The target is bacterioferritin from Eubacteriales.

Target sequence: MAVTSNHVIYRGYTDSSPYPPIRIQAPNKDYANILMDDLAGPKGEFTAMIMYFYQHNMAGKDSGDYGAVIMRIAIAELHHMDILTAVIRKLGGNPQFRGSSKSNKRYWNANSVSYSQDLCKSLKIALEGENHAIEAYENHIQIIEDPNIKNILTRIVVDEKLHKNYITQMIEKYCT

Starting antibody Fv, with VH and VL each numbered sequentially: VH: EVQLVESGGGLIQPGGSLRLSCAASGLAIKNLDVHWVRQAPGKGLEWVSVLNFQGNAYYADSVKGRFTISRNNSKNTLYLQMNSLRAEDTAIYYCARSFPGRLDSWGQGTLVTVSS VL: DIQMTQSPSSVSASVGDRVTITCRASQGIEDELAWYQQKPGKAPQLLIYAADTLESGVPPRFSGSGSGTDFTLTITSLQPEDFASYYCQQSYDERRWTFGGGTKVEIK

All structures and binding outcomes here are computed predictions, not measurements.

## Mutant 1: VH L27Y + F53V + F99T

Q: VH L27 rests against target E172, VH F53 against target L162 and N165, and VH F99 against target Y166, Q169 and K173. Is VH L27Y + F53V + F99T predicted to outperform the parent sequence?

A: No, it is predicted to underperform badly, with no reliable binding pose. Losing two aromatic rings may strip away important packing, though no single mutation can be blamed.

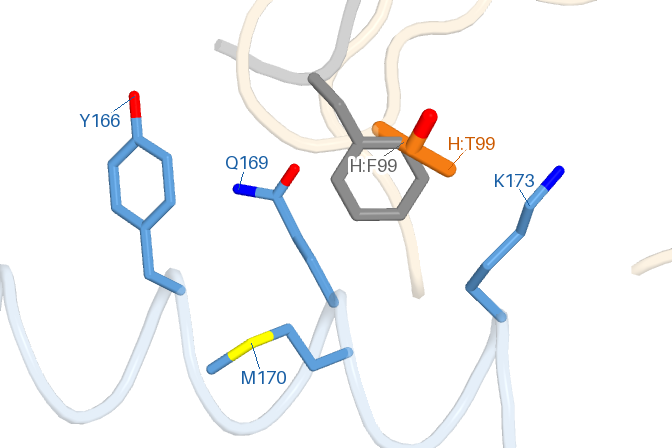
VH F99T near target Y166, Q169, M170 and K173, with the old side chain gray, the new one orange and target residues blue. Dashes in these pictures mark polar contacts in a single prediction; the text goes by what most predictions agree on, which may be fewer bonds.

## Mutant 2: VL Y49S

Q: Framework residue VL Y49 leans on target D65. Would VL Y49S strengthen the modelled grip?

A: No, the modelled grip weakens sharply, and no convincing pose emerges. Serine is probably too small to replace the ring's packing.

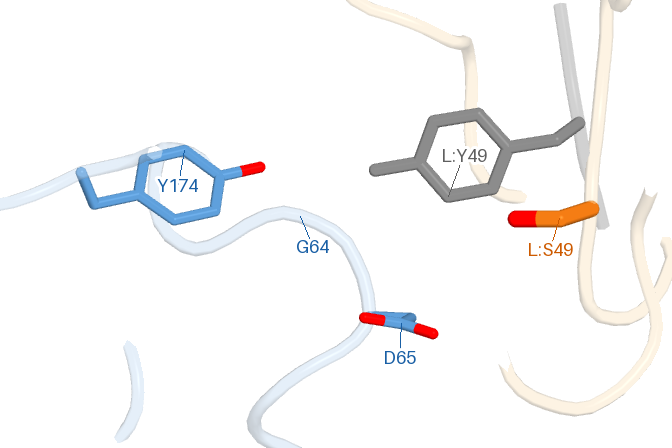
VL Y49S beside target G64, D65 and Y174.

## Mutant 3: VH P100V

Q: In CDR-H3, VH P100 touches target Y166. Should I prioritize VH P100V?

A: Yes, predicted binding rises, and this becomes the parent sequence. Valine keeps the Y166 contact, although VH F99 and VL E55 lose touch with target K173. A branched hydrophobic side chain on a freer backbone may fit better here.

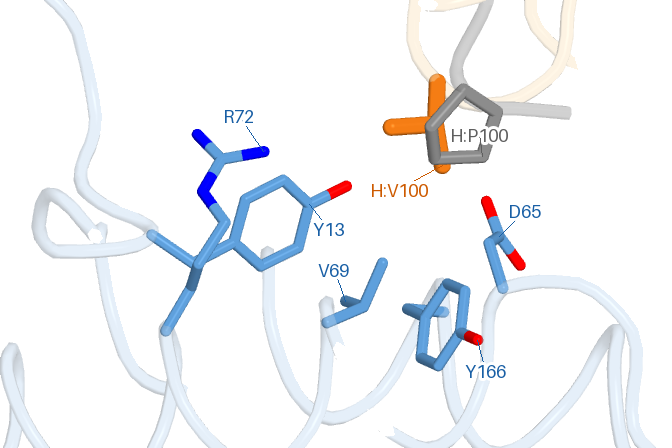
VH P100V among target Y13, D65, V69, R72 and Y166.

## Mutant 4: VH N31L

Q: In CDR-H1, the backbone of VH N31 hydrogen-bonds to target N165 and Q169. How does VH N31L rate?

A: Beneficial, by prediction, so it joins the parent sequence. Leucine keeps the backbone bond to N165, which needs no polar side chain, and VH F99 regains target K173. Added hydrophobic surface may help, but the contacts give no clear explanation.

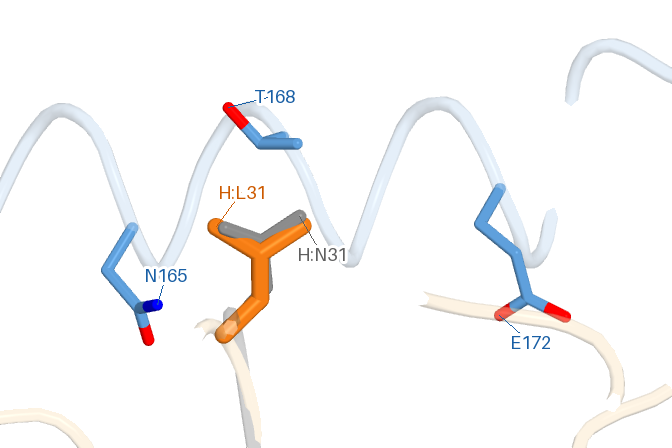
VH N31L near target N165, T168 and E172.

## Mutant 5: VL E94G

Q: In CDR-L3, VL E94 hydrogen-bonds to target S16. Could VL E94G boost predicted affinity?

A: No, it is expected to reduce binding. Glycine only grazes S16, and VH F99 loses target M170 and K173. New contacts, from VH L31 to target T168 and VL D31 to target R11, apparently fail to compensate. Glycine may loosen the loop.

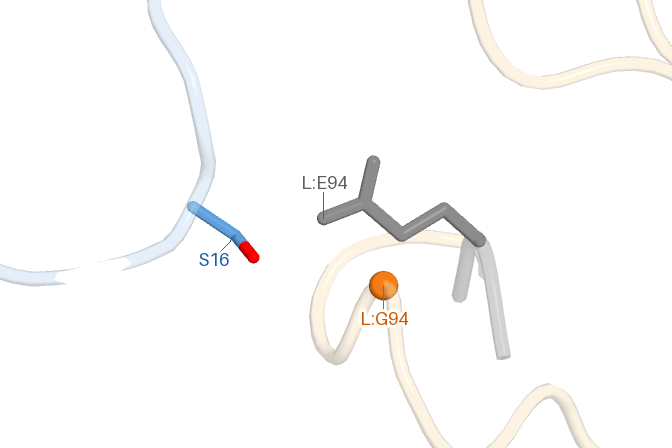
VL E94G beside target S16.

## Mutant 6: VL T53S

Q: VL T53, in CDR-L2, makes no lasting target contact. Is VL T53S predicted to outperform the parent sequence?

A: No, they are predicted to perform alike, and the parent sequence stays. Serine doesn't engage the target either, which probably explains the tie. VL Y49 loses a hydrogen bond to the backbone of target D65 at little apparent cost.

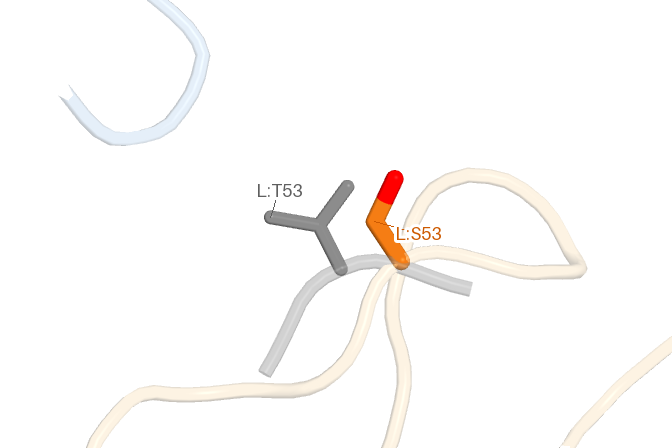
VL T53S, with no target residue close enough to draw.

## Mutant 7: VL E94N

Q: The parent sequence still has VL E94 bonded to target S16. Would VL E94N tighten the modelled grip?

A: No, the modelled grip weakens. Asparagine keeps the S16 hydrogen bond, so that bond alone seems insufficient. Elsewhere, target K173 loses its packing with VH F99 and its salt bridge with VH D104, suggesting an indirect effect.

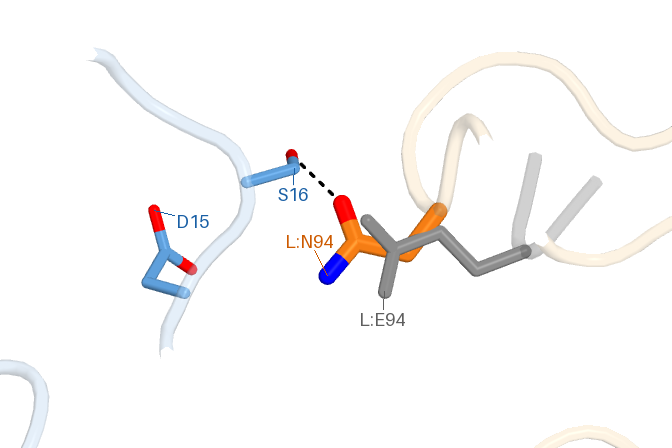
VL E94N near target D15 and S16.

## Mutant 8: VH A28S + L31N + V100A

Q: VH A28 has no stable contact, the VH L31 backbone bonds to target N165, and VH V100 now nestles against target Y13 and Y166. Should I prioritize VH A28S + L31N + V100A?

A: No, predicted binding falls steeply, leaving no trustworthy pose. Undoing the helpful leucine and shrinking the valine are plausible causes, but the mutations' effects can't be separated.

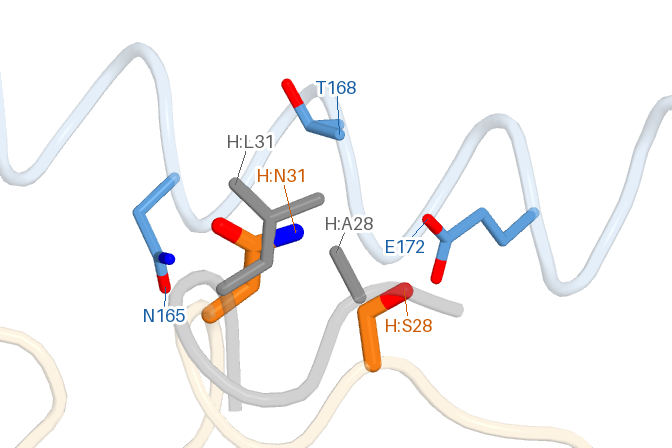
VH A28S + L31N with target N165, T168 and E172.

## Mutant 9: VH L27R

Q: In CDR-H1, VH L27 lies against target E172. How does VH L27R rate?

A: Very harmful, by prediction. Arginine could in principle pair with the glutamate, yet no dependable pose appears. Leucine's compact hydrophobic shape may support the loop, which would also fit the earlier mutant carrying tyrosine here.

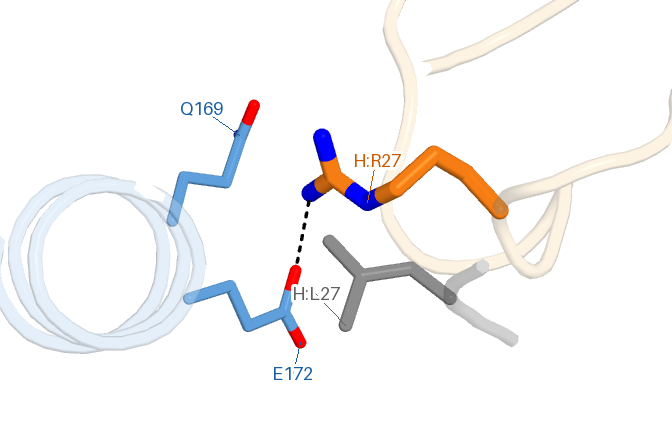
VH L27R near target Q169 and E172.

## Mutant 10: VH R102N + VL Y49E + VL E94Q

Q: Target D65 forms a salt bridge with VH R102, and both packs and hydrogen-bonds with VL Y49. VL E94 bonds to target S16. Could VH R102N + VL Y49E + VL E94Q boost predicted affinity?

A: No, expected binding drops heavily and the pose is uncertain. Removing a positive partner for D65 while putting a negative charge nearby probably causes repulsion, though VL E94Q may contribute too.

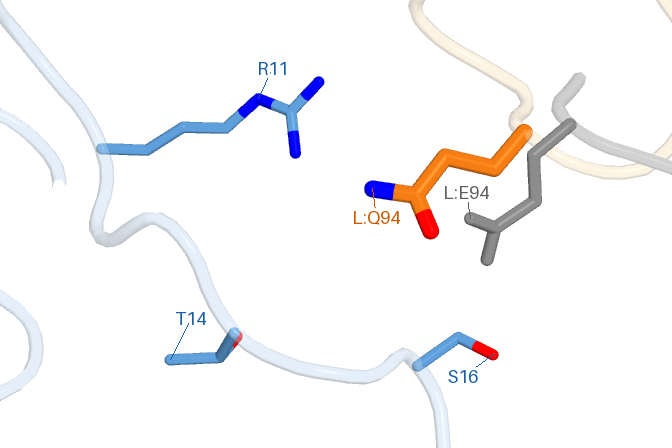
VL E94Q with target R11, T14 and S16.

## Mutant 11: VH F99H

Q: In CDR-H3, VH F99 sits against target Y166, Q169, M170 and K173. Is VH F99H predicted to outperform the parent sequence?

A: No, its predicted binding is far worse. Histidine touches Y166 and hydrogen-bonds to Q169, but loses M170 and K173. The pose shifts, breaking the VH D104 salt bridge to target K173 and the VL Y49 hydrogen bond to target D65. This patch seems to prefer a larger, less polar ring.

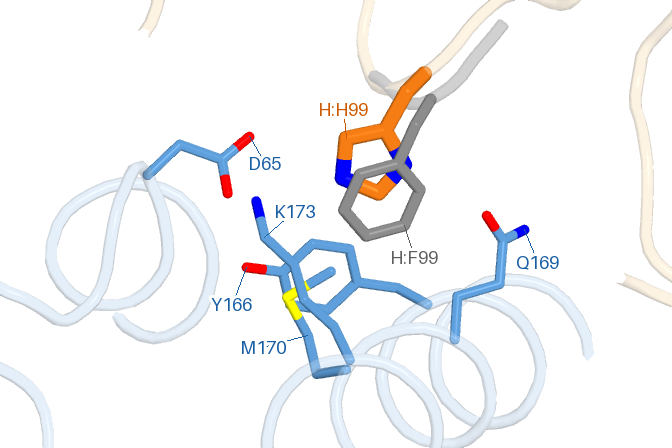
VH F99H among target D65, Y166, Q169, M170 and K173.

## Mutant 12: VL E94I

Q: VL E94 offers target S16 a hydrogen-bonding partner. Would VL E94I strengthen the modelled grip?

A: No, predicted binding stays roughly level, and glutamate is retained. Isoleucine hardly reaches S16, so that bond looks dispensable. Unlike glycine and asparagine, it leaves the other contacts intact, for reasons that are unclear.

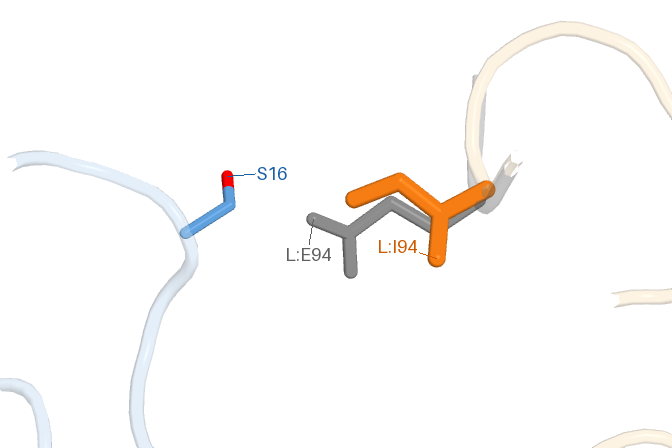
VL E94I beside target S16.

## Mutant 13: VH V100P + VL E30D + VL E94F

Q: VH V100 contacts target Y13 and Y166, VL E30 forms a salt bridge with target R11, and VL E94 bonds to target S16. Should I prioritize VH V100P + VL E30D + VL E94F?

A: No, predicted binding plunges, with no credible pose. Proline reverses an earlier gain, aspartate may fall short of R11, and phenylalanine may crowd its loop. Any of these could contribute.

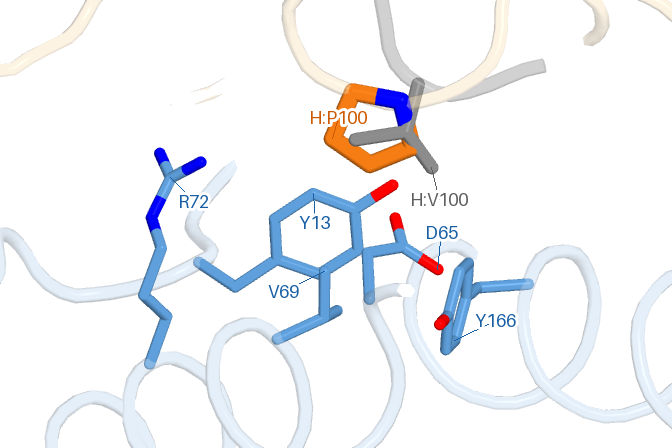
VH V100P among target Y13, D65, V69, R72 and Y166.

## Mutant 14: VL E30Y + T53S + W97F

Q: In CDR-L1, VL E30 pairs with target R11, while VL T53 and CDR-L3's VL W97 make no persistent target contact. How does VL E30Y + T53S + W97F rate?

A: Beneficial, by prediction, and all three are kept. Tyrosine spreads across target I9, Y10 and R11, while the other two still make no regular contact. VL E32 gains a salt bridge to target R72, the VL Y92 backbone bonds to target R11, and VH V100 reaches target V69. Meanwhile, VH F99 and VH D104 let go of target K173.

Tyrosine's broader packing is a plausible cause, and VL T53S was neutral alone. However, VL W97F could be reshaping the loops, so the credit belongs to the combination.

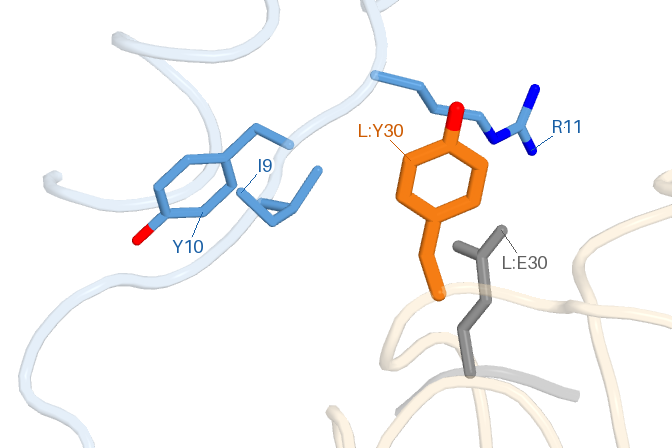
VL E30Y beside target I9, Y10 and R11.

## What this target wants

The best design carries VH N31L + P100V and VL E30Y + T53S + W97F, and is predicted to bind far better than the starting antibody.

Final sequence: VH: EVQLVESGGGLIQPGGSLRLSCAASGLAIKLLDVHWVRQAPGKGLEWVSVLNFQGNAYYADSVKGRFTISRNNSKNTLYLQMNSLRAEDTAIYYCARSFVGRLDSWGQGTLVTVSS VL: DIQMTQSPSSVSASVGDRVTITCRASQGIYDELAWYQQKPGKAPQLLIYAADSLESGVPPRFSGSGSGTDFTLTITSLQPEDFASYYCQQSYDERRFTFGGGTKVEIK

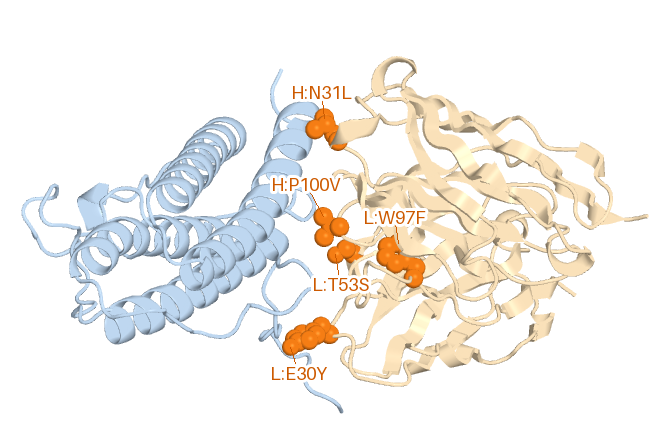
The final complex, with the target pale blue, the binder pale orange and the mutated side chains as orange spheres.

The predictions favor hydrophobic packing along the target helix from L162 to E172. That means phenylalanine at VH 99, valine at VH 100 and leucine at VH 27 and VH 31, the last bonding through its backbone. VH F53 and VH R97 also contact this helix, though neither is tested alone.

Around target D65, the predictions favor keeping tyrosine at VL 49 and probably the positive charge of VH R102. On the target loop from I9 to S16, the favored design uses aromatic VL Y30 and VL Y92, with salt bridges from VL E32 to target R11 and VL R95 to target D15. VL 94 accepts glutamate or isoleucine, but fares worse with glycine or asparagine.

The predictions argue against smaller polar replacements for the rings at VH 99 and VL 49, against arginine at VH 27 and, more tentatively, against negative charge near target D65. Contacts with target K173 appear negotiable, since both improved and weakened mutants lose them.